Scientist: How does a nanobody grip a surface where hydrophobic side chains lie between acidic patches? The target is a bacterial RelE/ParE family toxin from a type II toxin-antitoxin system.

Target: MSFRLEIRDRASDEFIESYLWYEQQRNGLGEEFHDEVEEHFAFLRERPEGFAKWRGPYKKINLKRFPYIIVFRVVKDAVVVFSVFHTRRDPKRWGRRR

Starting nanobody: DVQLVESGGGSVQAGGSLRLSCAASGKTDHLINMGWFRQAPGKEREGVAAGSRFSSRTYYADSVKGRFTVSLDNAENTVYLQMNSLKPEDTALYYCAAENVPRRPNTDPSEYDYWGQGTQVTVSS

This is the structural model for those sequences.
């Protein structure tokens, strides 16, 4: 049984910004980033329970090729994705809200 | 909130063509994939075609490959379905749908969060 996947607006915005940035660096690199994010979302839908808490109620999964984490929670039958966050930026900046 | 409004439906003879449009409004900046679904009377809703707002990724149901083309115009927040070589079995209510999940476009209706009201396409023999 797979979980439902919910993506918060912030996570979608962060994905879009990162995709476009990678495409500017090299044609097709954004597609590679997209593929890896998709693979990790698919994995989380199948097996979201095996992750330790990272900050407060939030869990994370690291991408393999890209310096990003996916920040999520499991809520009932859903994986709720809050952020697709670049780890080479200051990680302490995650969670700051405007 | 996202609102989707379809247009372009109508009646056409077999072999003819139609172009459907779906205008998105509201919080559209987050949308990643948009697609087309259809439902004939007494049948389950089925996926037809889907595309990405940010890449050349597309998906087509086998029954429409080579005949239908999905395209997106981000400046107009609009997705199109060009339907060529129409057959009577293409008769259905066509729905536009959208999602904000970063994945390949797909035609699984359970994966889409936003839906239009539908536009009727009727193909006569």
């Amino acid at each position: 049984m797979s979980f439902r996947l919910e993506i918060r607006d912030r996570a979608s915005d962060e994905f879009i910004e990162s995709y476009l940035w990678y495409e500017q660096q090299r044609n097709g690199l954004g597609e590679e980033f997209h593929d890896e994010v998709e693979e990790h979302f698919a994995f989380l839908r199948e097996r979201p329970e095996g992750f330790a808490k990272w900050r407060g109620p939030y869990k994370k999964i690291n991408l393999k090729r890209f310096p990003y984490i996916i920040v999520f929670r499991v809520v009932k039958d859903a994986v709720v994705v809050f952020s697709v966050f670049h780890t080479r930026r200051d990680p302490k900046r995650w969670g700051r809200r405007r | 909130d996202v609102q989707l409004v379809e247009s372009g439906g109508g009646s056409v003879q077999a072999g003819g063509s139609l172009r459907l449009s779906c205008a998105a409004s509201g919080k559209t900046d987050h949308l990643i994939n948009m697609g087309w679904f259809r439902q004939a009377p007494g049948k389950e809703r089925e996926g037809v075609a889907a595309g990405s707002r940010f890449s050349s990724r597309t998906y087509y149901a086998d029954s429409v490959k080579g005949r239908f083309t999905v395209s997106l115009d981000n400046a107009e927040n609009t997705v199109y379905l060009q339907m060529n070589s129409l057959k009577p079995e293409d008769t259905a209510l066509y729905y536009c749908a959208a999602e904000n999940v970063p994945r390949r476009p797909n035609t699984d209706p359970s994966e889409y969060d936003y839906w239009g009201q539908g536009t009727q396409v009727t193909v006569s023999s």

Colleague: It has to cover the greasy part while giving the charges polar partners. Initially, binder I32, F54, V101 and P102 cover target I7, F15, I16, Y19 and F41, while binder R57 and R104 meet the acidic helix carrying target E31, D35 and E38. Numbering is sequential along each chain, without an antibody scheme. All structures and effects here are computed and may not reflect real binding.

Scientist: Does F54I/P102K/E111G improve binding?

Colleague: No, predicted binding is worse, and no reliable pose emerges. Burying lysine where binder P102 meets target I7, F15 and F41 is plausibly costly, but the three mutations can't be separated.

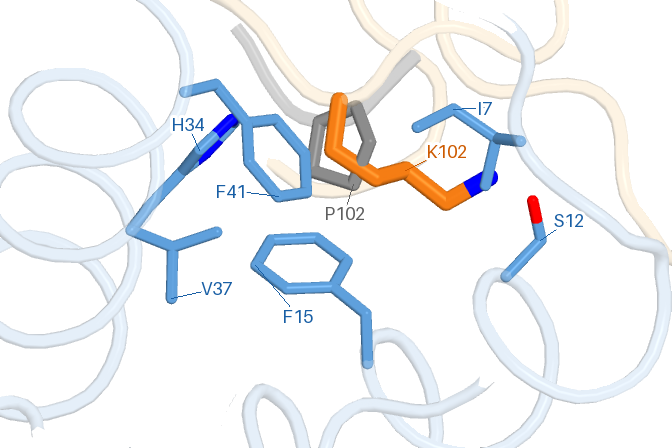
P102K overlaid on the earlier pose near target I7, F15 and F41, with the old side chain gray, the new orange and target residues blue. Dashes in these pictures mark polar contacts in a single prediction; the description keeps to bonds found in a majority of the models.

Scientist: With F54L/D113N, would you expect a stronger or weaker binder?

Colleague: Stronger, in the prediction, so this becomes the best design so far. In CDR2, leucine keeps phenylalanine's packing against target I16 and Y19, suggesting that a ring is unnecessary. Binder residue 113 has no lasting contact either way, and neither mutation can claim the gain alone.

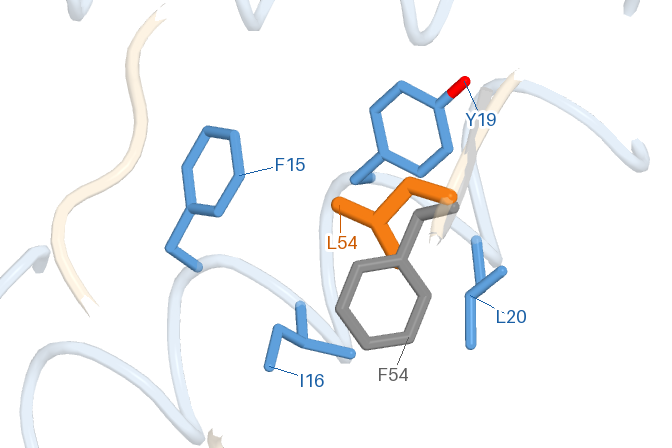
F54L beside target F15, I16, Y19 and L20.

Scientist: Can I order L54R/R104K without worrying about losing binding?

Colleague: No, binding is predicted to drop. Binder R54 touches target Y19 and H34 but leaves I16, while K104 in CDR3 loses the salt bridge to target E38. Either loss could matter.

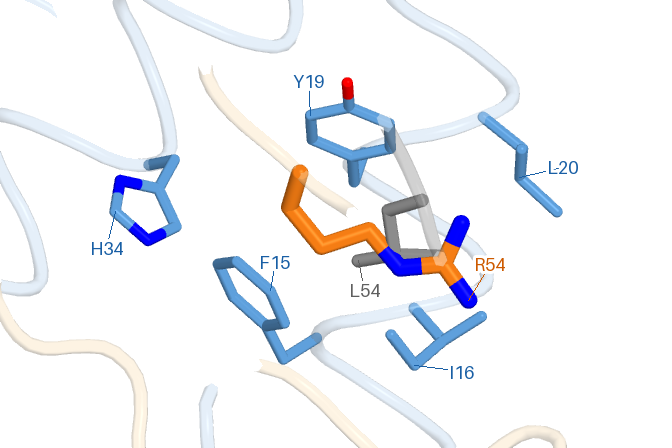
L54R near target I16, Y19 and H34.

Scientist: Can you tell me whether E99G improves or worsens binding?

Colleague: It improves predicted binding and joins the best design so far. Neither side chain holds a contact with the target, but neighbouring binder N100 gains a hydrogen bond to target D9 and packing against S12. Glycine may let CDR3 settle differently, or removing a negative charge may suit this acidic surface.

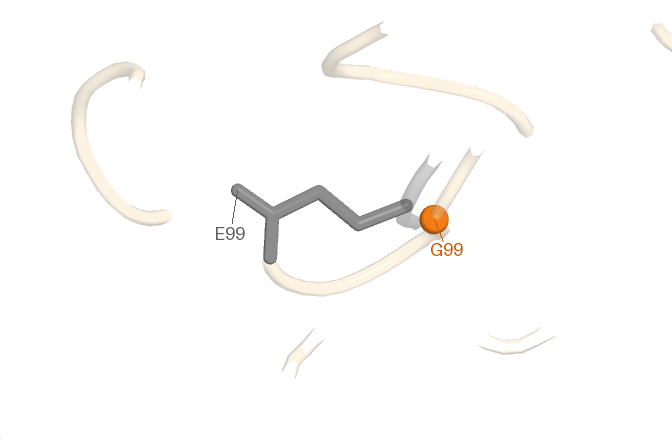
E99G, with no target residue close enough to draw.

Scientist: Does L54Y improve binding?

Colleague: No, predicted binding is far worse. In the best design so far, binder L54 touches target F15, I16 and Y19, and its backbone hydrogen-bonds to Y19. Tyrosine reaches L20 but gives up F15 and that bond, so the ring seems to fit less well.

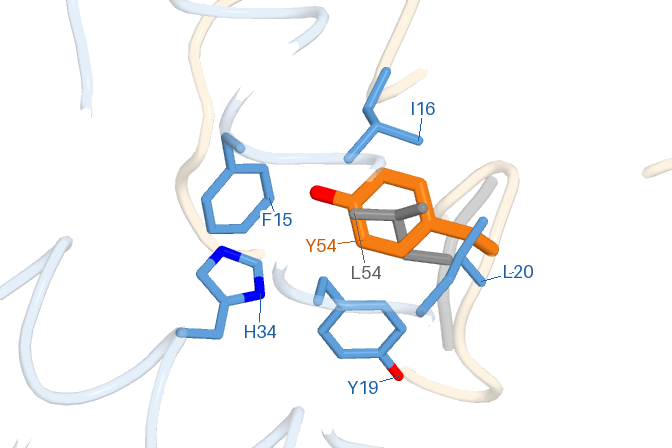
L54Y among target F15, I16, Y19 and L20.

Scientist: Would L54W/P102F make a stronger or weaker binder?

Colleague: Weaker, as modelled. The pose shifts, and binder F102 trades target I7 and F41 for I16, Y19 and H34. Binder H30 also loses its hydrogen bonds to target S12 and D13. Together, the two bulky rings may displace the loops.

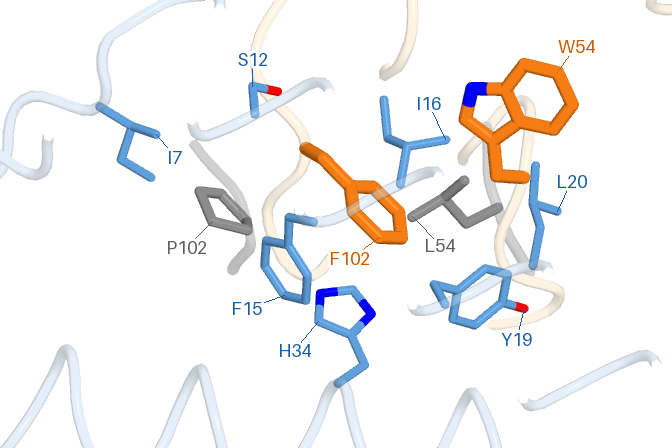
L54W/P102F with target I7, F15, I16, Y19 and H34.

Scientist: Can I order L54W alone without losing binding?

Colleague: No, expect binding to fall. Like tyrosine, tryptophan reaches target L20 while losing F15 and the backbone bond to Y19. Extra hydrophobic area apparently doesn't compensate for the altered fit.

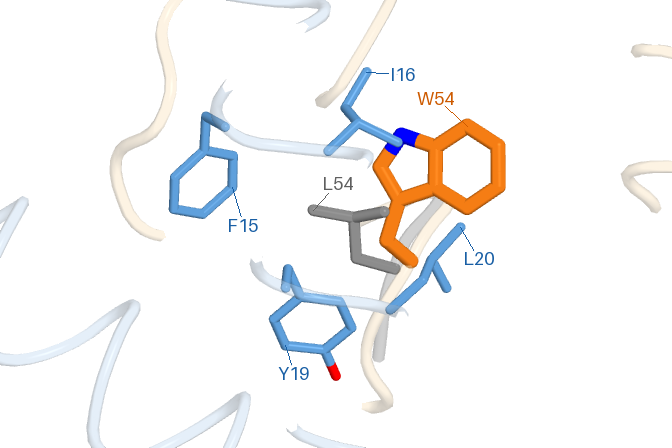
L54W beside target F15, I16, Y19 and L20.

Scientist: Does L31E/P102T help or hurt?

Colleague: It hurts predicted binding badly. Binder L31 only grazes target I16, and glutamate finds no stable partner. T102 keeps target I7 and F41 and adds L5, but loses F15, as do binder I32 and L54. Uncovering that ring may be the cost, though either mutation could contribute.

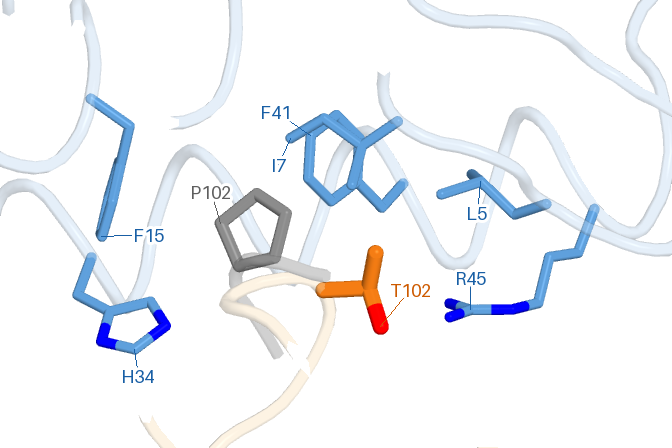
P102T near target L5, I7, F15 and F41.

Scientist: Does R57K/N100P improve binding?

Colleague: No, it is predicted to be much worse. Binder R57 bridges target E31 and D35, whereas lysine just brushes E31. Binder N100 hydrogen-bonds to target D9, S12 and the I7 backbone. Proline, with neither a side-chain amide nor a backbone NH, keeps none of these bonds.

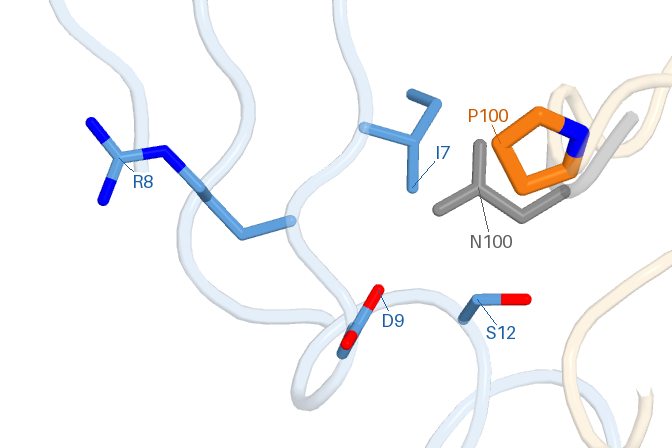
N100P beside target I7, R8, D9 and S12.

Scientist: With I32Q/R57H/R104Q, is the binder stronger or weaker?

Colleague: Far weaker in the prediction, with no dependable pose to inspect. The mutations remove both arginines that pair with target E31, D35 and E38, and make the binder residue covering target F15 and I16 polar. Their separate costs are unknown.

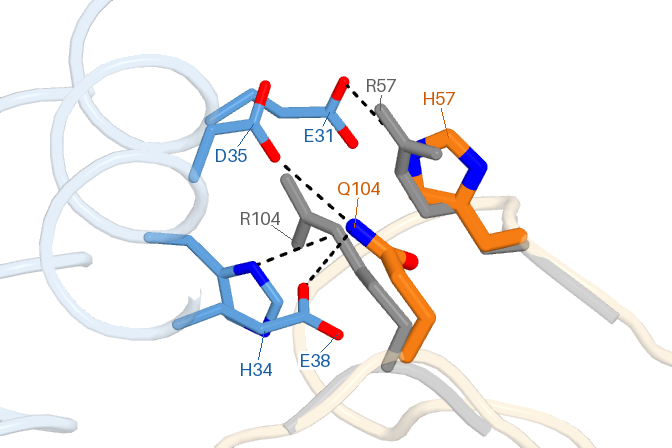
R57H/R104Q with target E31, H34, D35 and E38.

Scientist: Can I safely order P102L/R103I?

Colleague: No, predicted binding drops sharply. Leucine preserves proline's contacts, but I103 loses the salt bridge to target E38 and packing on L5. Binder N100 also loses its bonds to target D9 and S12. Perhaps the loop depends on proline's rigidity, arginine's charge or both.

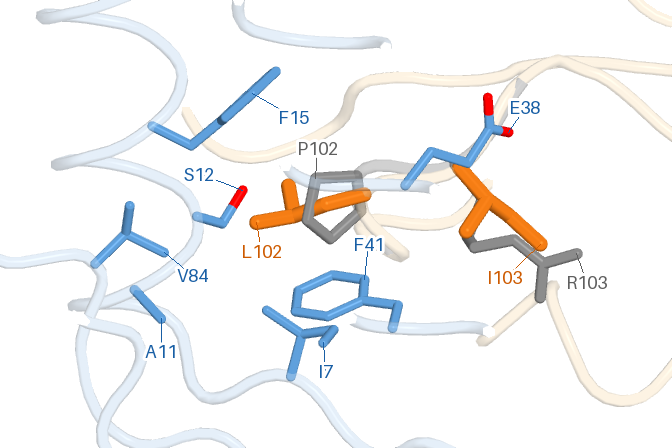
P102L/R103I near target I7, F15, E38 and F41.

Scientist: Can you tell me whether G99D/V101I improves or worsens binding?

Colleague: It worsens predicted binding. Isoleucine meets target I7 just as valine does, and aspartate finds no partner, while binder H30 loses target D13. Restoring an acid at binder position 99 may undo glycine's benefit, but this pair doesn't isolate that.

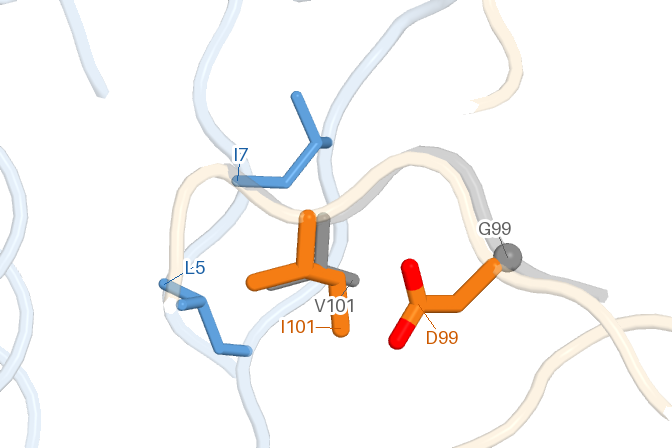
G99D/V101I with target L5 and I7.

Scientist: Does K27E/L31I/E111D improve binding?

Colleague: Yes, predicted binding improves, and all three enter the best design so far. The contacts don't explain why. Binder E27 sits near the like-charged target D9, I31 still only skims target I16, and D111 loses the salt bridge to target R45.

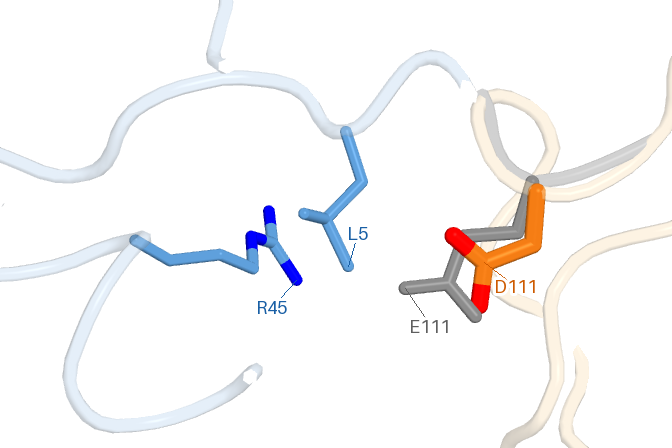
E111D near target L5 and R45.

Scientist: Would L54R by itself give a stronger or weaker binder?

Colleague: Much weaker, as computed, and without a trustworthy pose. Leucine covers target F15, I16 and Y19, so a charged group probably suits this hydrophobic patch poorly.

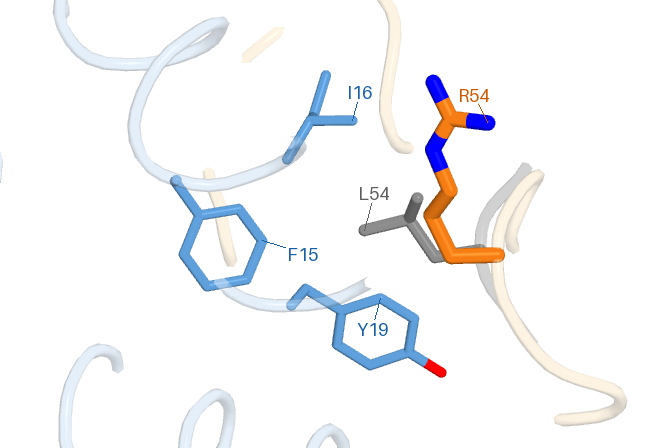
L54R with target F15, I16 and Y19.

Scientist: Can I order R104N without losing binding?

Colleague: No, binding is expected to decline. Asparagine hydrogen-bonds to target E38 but loses arginine's salt bridges to D35 and E38. A short, neutral side chain seems a poor substitute beside these acids.

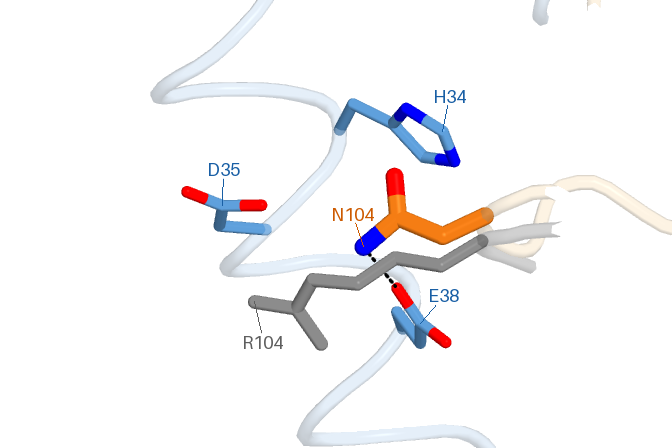
R104N near target H34, D35 and E38.

Scientist: On this newer background, does L54Y improve or worsen binding?

Colleague: It worsens predicted binding. Tyrosine again gains target L20 at the expense of F15 and the backbone bond to Y19, so the preference for leucine holds on both backgrounds.

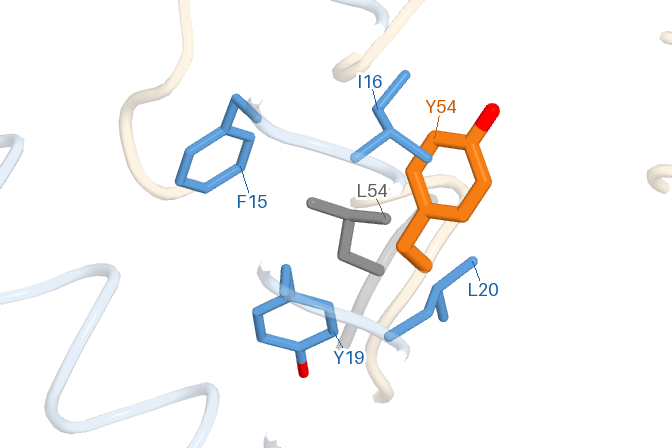
L54Y against target F15, I16, Y19 and L20.

Scientist: Does R57K/N100M improve binding?

Colleague: No, modelled binding is far worse. Binder K57 keeps a salt bridge to target E31 but loses D35. Methionine retains the backbone bond to target S12, yet cannot replace asparagine's bonds to D9 and the I7 backbone. New contacts from binder R104 to target E31 and H34 apparently don't compensate.

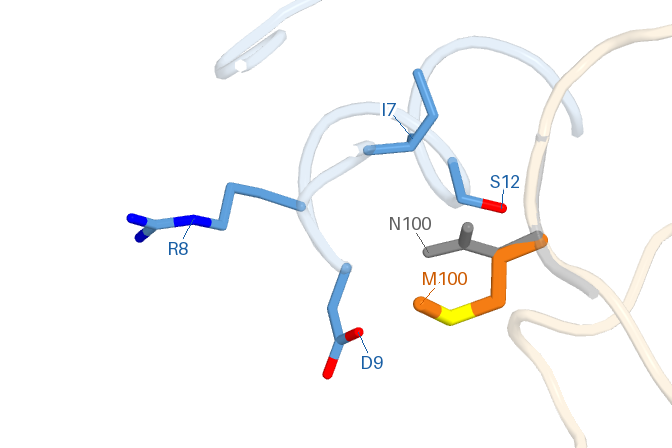
N100M beside target I7, R8, D9 and S12.

Scientist: With P102F alone, would you call the binder stronger or weaker?

Colleague: Weaker, by prediction. Phenylalanine keeps target I7, F15 and F41 and adds A11, S12, V37 and V84, so lost packing at this position isn't the explanation. Proline may hold CDR3 in a useful shape that a wider reach cannot replace.

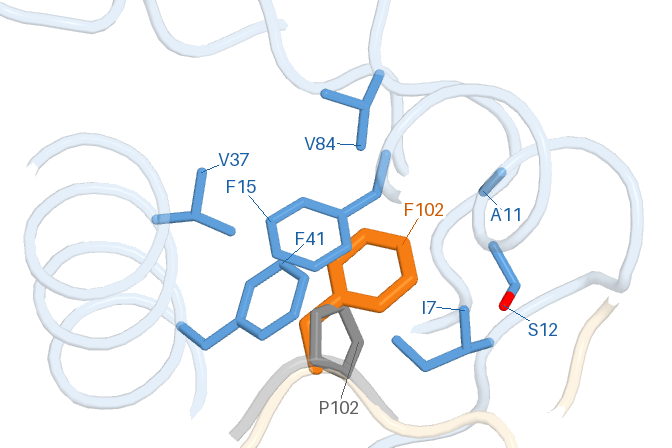
P102F among target I7, F15, V37, F41 and V84.

Scientist: Which design is best overall?

Colleague: The one carrying K27E/L31I/F54L/E99G/E111D/D113N. It is predicted to bind far better than the start, with a confidently modelled interface in which binder D108 pairs with target R45.

Final nanobody: DVQLVESGGGSVQAGGSLRLSCAASGETDHIINMGWFRQAPGKEREGVAAGSRLSSRTYYADSVKGRFTVSLDNAENTVYLQMNSLKPEDTALYYCAAGNVPRRPNTDPSDYNYWGQGTQVTVSS

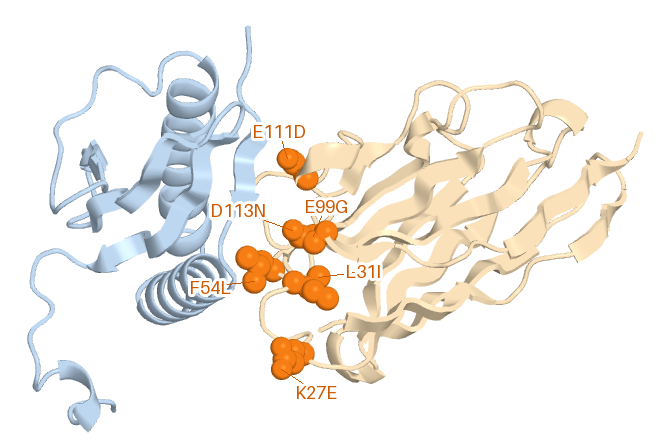
The final complex, with the target pale blue, the binder pale orange and side chains that differ from the start as orange spheres.

Scientist: So what does this target want from a binder?

Colleague: The predictions favor compact hydrophobic side chains over its greasy centre: binder I32 and L54 around target F15, I16 and Y19, V101 against target I7, and P102 against target I7, F15 and F41. At the edges, they favor binder H30 and N100 hydrogen-bonding to target D9 and S12, and arginines at binder 57 and 104 facing target E31, D35 and E38. Glycine is preferred to glutamate at binder 99.

The evidence is most direct at binder 54, 99, 102 and 104, where single mutations isolate the effects. On these predictions, avoid tyrosine, tryptophan or arginine at 54, replacing the proline at 102, and giving up the salt bridges at 104, even when the substitute offers new contacts.